Substitutions in a nanobody against a YdhG-like protein

The target was a bacterial YdhG-like domain-containing protein, possibly a single domain of it, and the binder was a 118-residue nanobody. All structures and binding effects described here were computed, and none is an experimental finding.

Target sequence: MKELDHPLKKEVEVVRRLILGVDPEIREGIKWNAPSFRTTEHFATFNLRAKDRIRLILHFGAKVKATAKEGIEVADPSGLLEWLARDRCLVSFSDKNDVEAKRGALEAVIREWMRWV

Starting nanobody: QVQLVESGGGLVQAGGSLRLSCAASRSTDDMFYVGWYRQAPGKQRELVADIFIGENPTYADSVKGRFTIARDNAKNTAYLQMNSLKPEDTAVYYCNAEIFDDDGSELWGQGTQVTVSS

This is the structural model for those sequences.
Amino acid sequence: MKELDHPLKKEVEVVRRLILGVDPEIREGIKWNAPSFRTTEHFATFNLRAKDRIRLILHFGAKVKATAKEGIEVADPSGLLEWLARDRCLVSFSDKNDVEAKRGALEAVIREWMRWV
Amino acid sequence: QVQLVESGGGLVQAGGSLRLSCAASRSTDDMFYVGWYRQAPGKQRELVADIFIGENPTYADSVKGRFTIARDNAKNTAYLQMNSLKPEDTAVYYCNAEIFDDDGSELWGQGTQVTVSS
């Protein structure tokens, strides 16, 4: 693990704190070889392969609930989410200003996503 | 158990083409990341091209314009089209993928040899 190699390490830490601050039940762990967040199951996981941006994948654990397979509904008025599948989304951040601009939207989306976990 | 199955390697003359394929052996889960890497004898493994789901692919400078990575989401398969091959492209090519599954382990293929003769 090369914790000092990511150009946006500070921004990753900001996003990490934002997610942990949404709800006291949220715990941090590792999934897909990256920092990840869970309650009973992992639901948000970083992907840090790109050096010029931060990717956060919103998802469910390996076992997909029946309602998640039918698709889930999450309010996203600012267009934060890029849907990768009916039950998986991508959120991207390019720099510190982008993280701050998306703070409120991210917190709202995480809160909504957790309801489906 | 999920494994990556690579195919399409072989011997080709300079200027020729090959198409590498990478597929999950038994998986209903989508690959959200696929990268092609190569390693020539005595060299470090290097990224050739990769693609993250929903985004444009990236390429190493040495292959840009000659190689194309693509995904077929319906078949859970990735391809590396290699055109205008040069002897310096000779290497073992490895597929690296991440899929949506419980453990989230990185998956690597066993490698497929590409040999470009002058």

The target's site spanned strands carrying Asn47, Arg55, Ile57, Leu84, Arg88 and Leu90, loops carrying Trp32 and Arg49, and a helical edge at Ala62. The nanobody met it with its three binding loops, CDR1 to CDR3. Numbering is sequential along each chain, with no antibody scheme.

The first step combined Glu98→Asp, Ser105→Ile and Glu106→Thr in CDR3, and predicted affinity rose greatly. The shorter Asp98 kept the glutamate's salt bridge to target Arg49 and hydrogen bond to Asn47, and now lay against Trp32. Ile105 and Thr106 only grazed the target, and position 106 gave up its own bridge to Arg49. The backbones of binder Ile99 and Gly104 gained hydrogen bonds to target Trp32, replacing one from Asp101 and suggesting a better-seated loop. This variant became the running best.

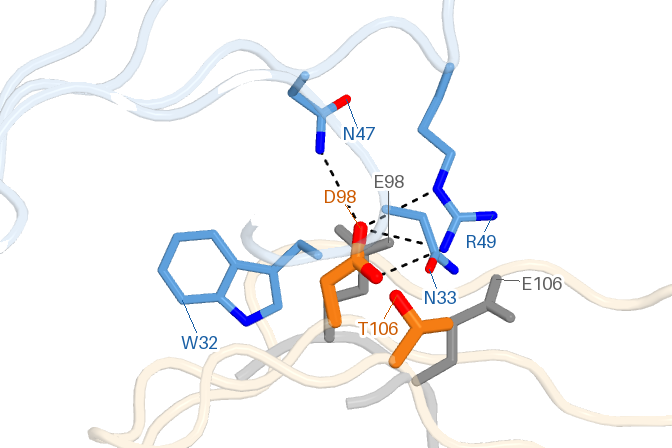
Glu98→Asp and Glu106→Thr near target Trp32, Asn47 and Arg49, with old side chains gray, new ones orange and target residues blue. Each close-up shows one of several predicted models, with close polar atoms joined by dashes; the description keeps to bonds found in a majority of the models.

Next came Phe32→Ala and Tyr33→His in CDR1 with Phe52→Leu in CDR2, a variant expected to bind far less tightly. The original rings had covered target Trp32 and Ile57 (Phe32), Arg49 (Tyr33), and Asn47, Arg55, Ile57 and Leu90 (Phe52). No reliable pose emerged, perhaps because shrinking all three removed too much packing surface.

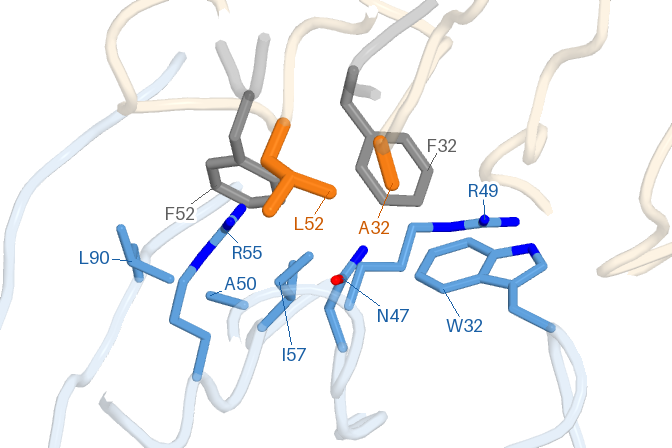
Phe52→Leu and Phe32→Ala near target Trp32, Arg55, Ile57 and Leu90.

Introducing Tyr33→Val and Phe52→Leu decreased the modelled affinity. Val33 still touched target Arg49, but Leu52 reached only Arg55 and Leu84, less than the ring had covered. The nanobody shifted: its Asp50 gained a salt bridge to target Arg55, while its Glu55 lost those to Arg53 and Arg55.

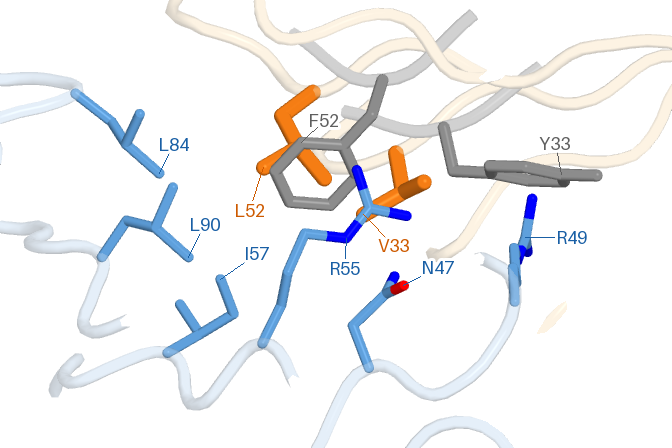
Phe52→Leu and Tyr33→Val near target Arg49, Arg55 and Leu84.

Much weaker binding was computed for Asp98→Trp with Ile99→Leu in CDR3, and the complex could not be placed with confidence. Tryptophan is bulky and uncharged, so it could not replace the aspartate's salt bridge to target Arg49. Ile99 had bonded to target Trp32 through its backbone, leaving leucine's effect unclear.

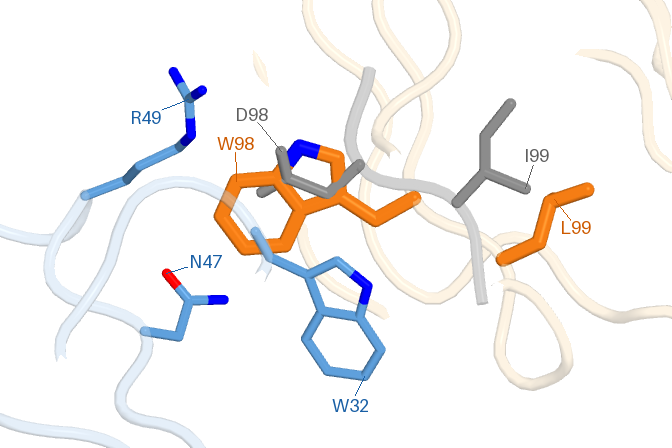
Asp98→Trp and Ile99→Leu near target Trp32, Asn47 and Arg49.

The variant with Thr28→Ser, Asp29→Phe and Phe52→Tyr was predicted to lose much of its affinity, and its pose was uncertain. Neither CDR1 position had made steady contact. The added hydroxyl at 52 may have fitted poorly near target Ile57 and Leu90, although a change in CDR1 shape was also possible.

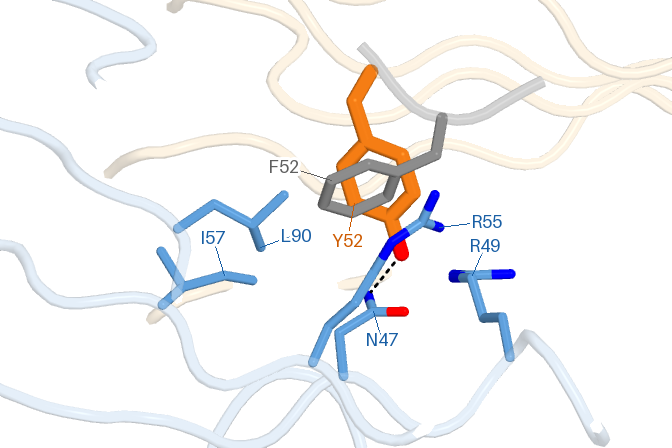
Phe52→Tyr near target Asn47, Arg55, Ile57 and Leu90.

Tyr33→His with Gly104→Leu was expected to bind far more weakly than the running best, and gave no dependable pose. Tyr33 had rested on target Arg49, while Gly104 in CDR3 had bonded backbone to backbone with target Trp32. Glycine allows close approaches and unusual turns that leucine might have obstructed.

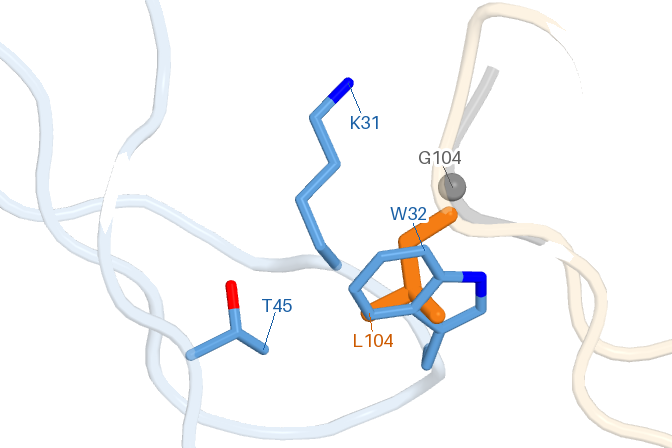
Gly104→Leu near target Lys31, Trp32 and Thr45, with the variant laid onto the earlier pose.

Introducing Phe32→Leu, Phe52→Tyr and Gly104→Gln sharply reduced predicted affinity, leaving the binding mode unresolved. These substitutions altered packing on target Trp32, the ring over Ile57 and Leu90, and the glycine's backbone contact all at once, so none could be singled out.

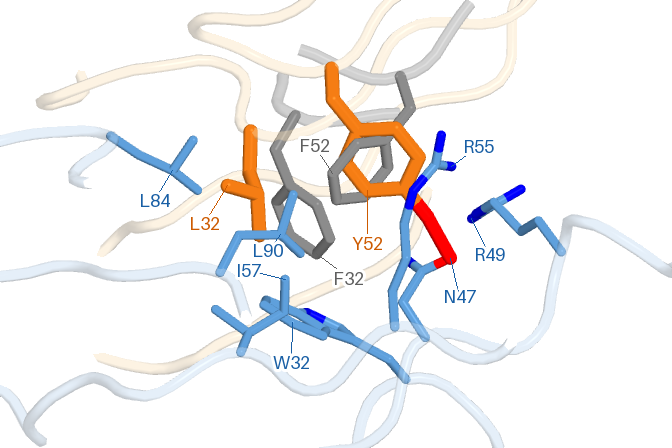
Phe52→Tyr and Phe32→Leu near target Trp32, Ile57 and Leu90.

For Tyr33→Arg with Gly104→Asn, computed binding was much weaker, with no convincing pose. Arginine put a positive charge where tyrosine had lain against target Arg49, inviting repulsion. Asparagine often substitutes for glycine in turns, but may still have been too large beside target Trp32.

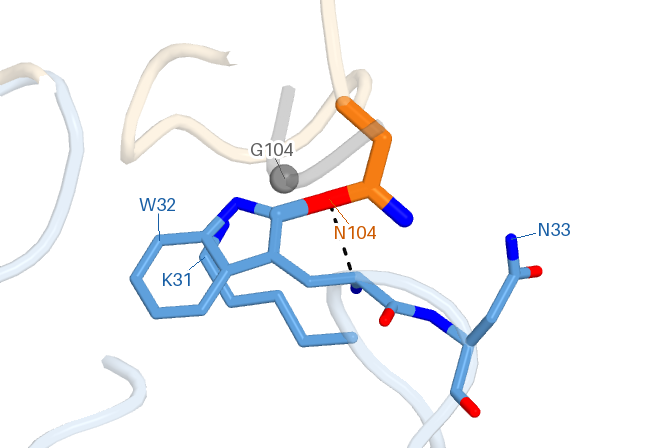
Gly104→Asn near target Lys31, Trp32 and Asn33.

The Phe32→Leu and Asp98→Glu variant was predicted to suffer a large loss of affinity, and its placement was unreliable. Leucine removed a ring from target Trp32 and Ile57. Glutamate kept the charge for target Arg49 but restored the starting length, hinting that reach mattered as well as charge.

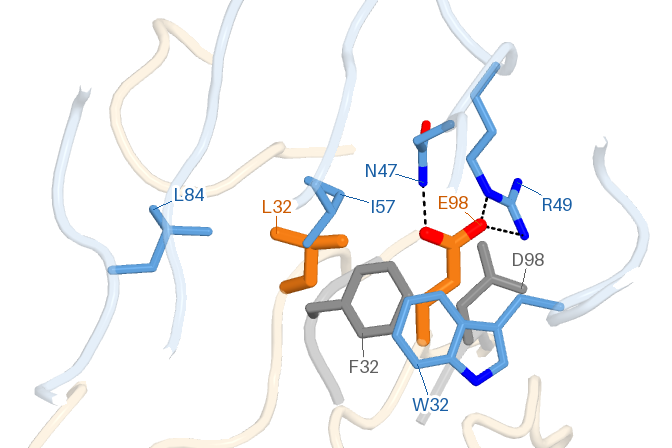
Asp98→Glu and Phe32→Leu near target Trp32, Arg49 and Ile57.

Phe32→Trp with Phe52→Asp was expected to bind less tightly, despite new contacts in a shifted pose. The binder's tryptophan added target His59 and Arg88 to its packing partners, and Asp52 traded the ring's packing for salt bridges to Arg49 and Arg55 and a hydrogen bond to Asn47. Binder Asn96 and Asp98 lost hydrogen bonds, however. Burying a charge costs favorable contact with water, which the new bridges may not have repaid.

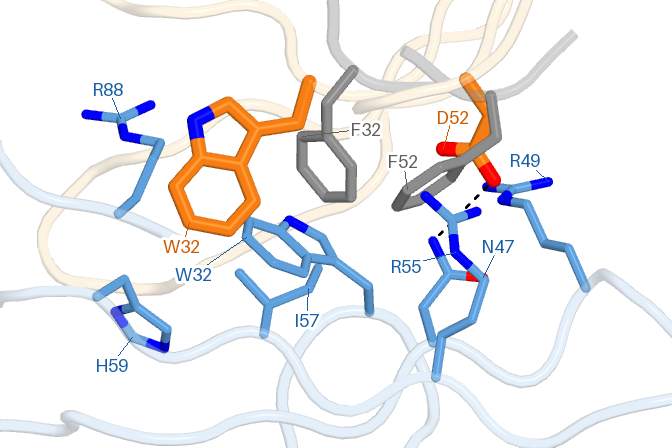
Phe52→Asp and Phe32→Trp near target Arg49, Arg55, His59 and Arg88.

Introducing Phe52→Tyr, Asn96→Tyr and Asp98→Lys greatly lowered modelled affinity, and no trustworthy pose remained. Asn96 and Asp98 in CDR3 had both held target Arg49. A bulky ring and a reversed charge probably suited that arginine poorly, whatever the hydroxyl at 52 did.

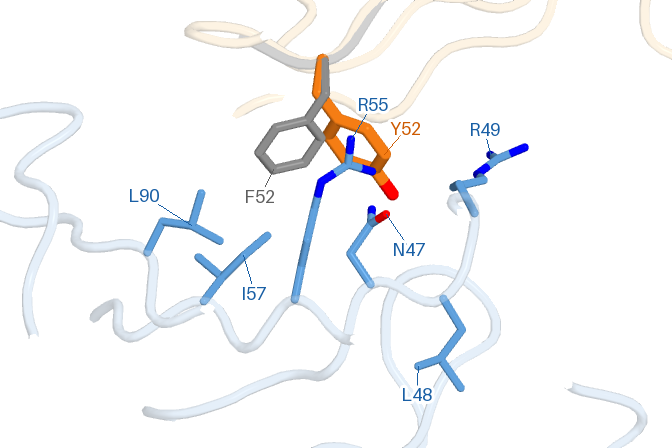
Phe52→Tyr near target Arg49, Arg55 and Ile57, with the variant laid onto the earlier pose.

Far weaker binding was computed for Phe32→Trp, Phe100→Glu and Asp103→Gln, with the pose in doubt. Asp103 had only brushed target Lys31, but Phe100 in CDR3 had packed against Trp32, Ile57 and Arg88. Losing that ring seemed the likeliest cause, since the binder's tryptophan had allowed a pose earlier.

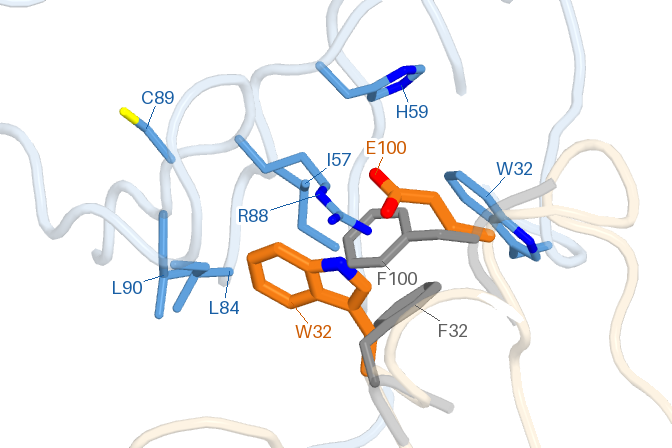
Phe100→Glu and Phe32→Trp near target Trp32, Ile57 and Arg88, with the variant laid onto the earlier pose.

The variant carrying Phe32→Tyr, Asn96→Asp and Asp98→Asn was predicted to lose affinity heavily, and found no clear pose. It moved the acid facing target Arg49 from 98 to 96 and added a hydroxyl to the ring beside target Trp32. Net charge was unchanged, suggesting that the placement of polar groups mattered.

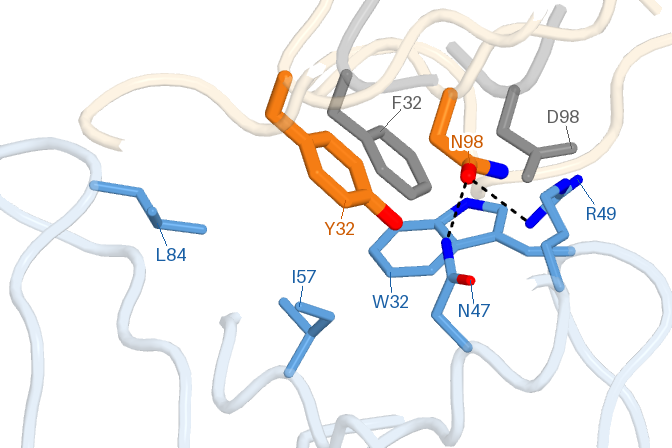
Asp98→Asn and Phe32→Tyr near target Trp32, Asn47 and Arg49.

Asp30→Glu in CDR1 with Glu55→Arg in CDR2 was expected to bind more tightly than the running best. Glu30 preserved a salt bridge to target Arg88. The binder's new Arg55 gave up the glutamate's bridges to target Arg53 and Arg55, instead hydrogen bonding to the backbone of Trp83 and lying along Leu84. Binder Phe32 also gained packing on target Leu84 and Arg88, though Asp98 lost its bond to Asn47. Arginine's long stem and hydrogen-donating tip plausibly suited this strand. Both substitutions were carried forward.

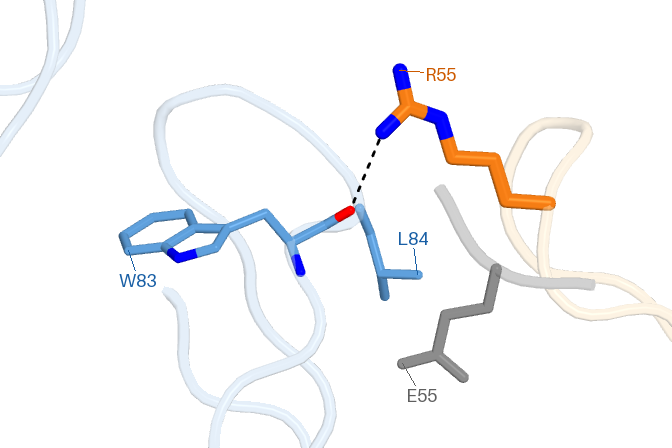
Glu55→Arg near target Trp83 and Leu84, with the old binder laid onto the new pose.

Introducing Asp101→Leu, Asp102→Val and Gly104→Val in CDR3 caused a large drop in predicted affinity. Leu101 made no steady contact where aspartate had made little. Asp102 had hydrogen bonded to target Lys31 and Ala62 and bridged to Lys63, whereas valine merely grazed Ala62. Val104 packed on target Trp32 but lost the backbone bond. Nonpolar side chains apparently could not replace these polar links.

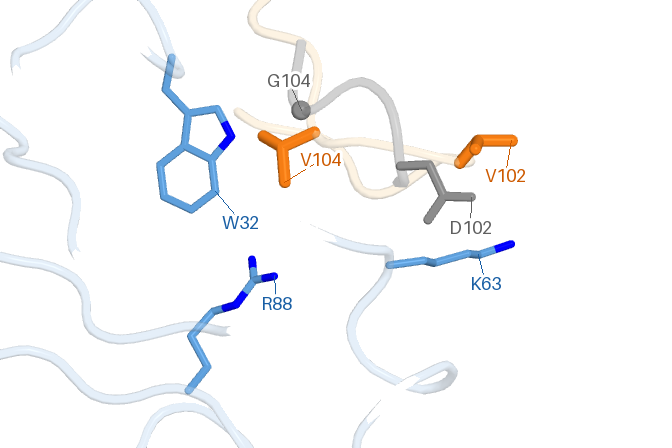
Asp102→Val and Gly104→Val near target Trp32 and Lys63, with the old binder laid onto the new pose.

Tighter binding was computed for Phe32→Ile with Phe100→Tyr. Ile32 kept contact with target Trp32 and Arg88 but left Ile57 and Leu84. Tyr100 retained the ring's packing on Trp32 and Arg88, reached His59 and Lys65, and hydrogen bonded to the backbone of target Phe60. That extra reach may have outweighed the smaller residue at 32, though neither substitution was tested alone. Both were kept.

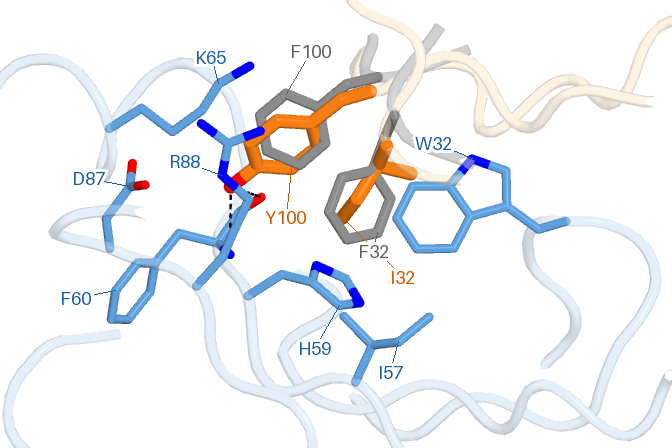
Phe100→Tyr and Phe32→Ile near target Trp32, His59, Phe60, Lys65 and Arg88.

This was the best design overall, predicted to bind far more tightly than the start, with a confidently modelled interface. It carried Asp30→Glu, Phe32→Ile, Glu55→Arg, Glu98→Asp, Phe100→Tyr, Ser105→Ile and Glu106→Thr.

Final nanobody: QVQLVESGGGLVQAGGSLRLSCAASRSTDEMIYVGWYRQAPGKQRELVADIFIGRNPTYADSVKGRFTIARDNAKNTAYLQMNSLKPEDTAVYYCNADIYDDDGITLWGQGTQVTVSS

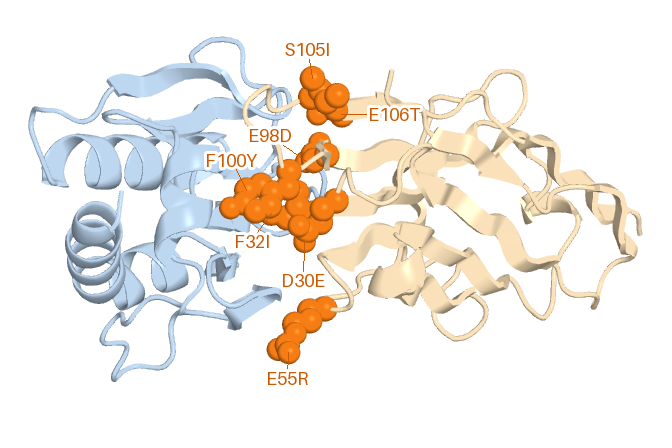
The final complex, with the target pale blue, the binder pale orange and side chains differing from the start as orange spheres.

Because substitutions always came in groups, the preferences at single positions remained inferences. Around target Trp32, the predictions favored nonpolar packing from binder position 32, which did not have to be aromatic, a tyrosine at 100, and backbone hydrogen bonds from 99 and Gly104. Around target Arg49 they favored Tyr33, Asn96 and a short acid at 98. Across the target's strands they favored Phe52 over Ile57 and Leu90, an arginine at binder position 55 beside Trp83 and Leu84, and an acid at 30 for Arg88, with Asp102 bonding at the Ala62 edge.

The predictions argued against replacing Phe52, Tyr33 or Asp98, adding any tested side chain at 104, facing target Arg49 with a positive charge, exchanging the ring at 100 for an acid, or making the CDR3 tip nonpolar. Extra salt bridges were no guarantee of a predicted gain on this arginine-rich surface, where the favored designs combined well-placed charges with broad packing and backbone hydrogen bonds.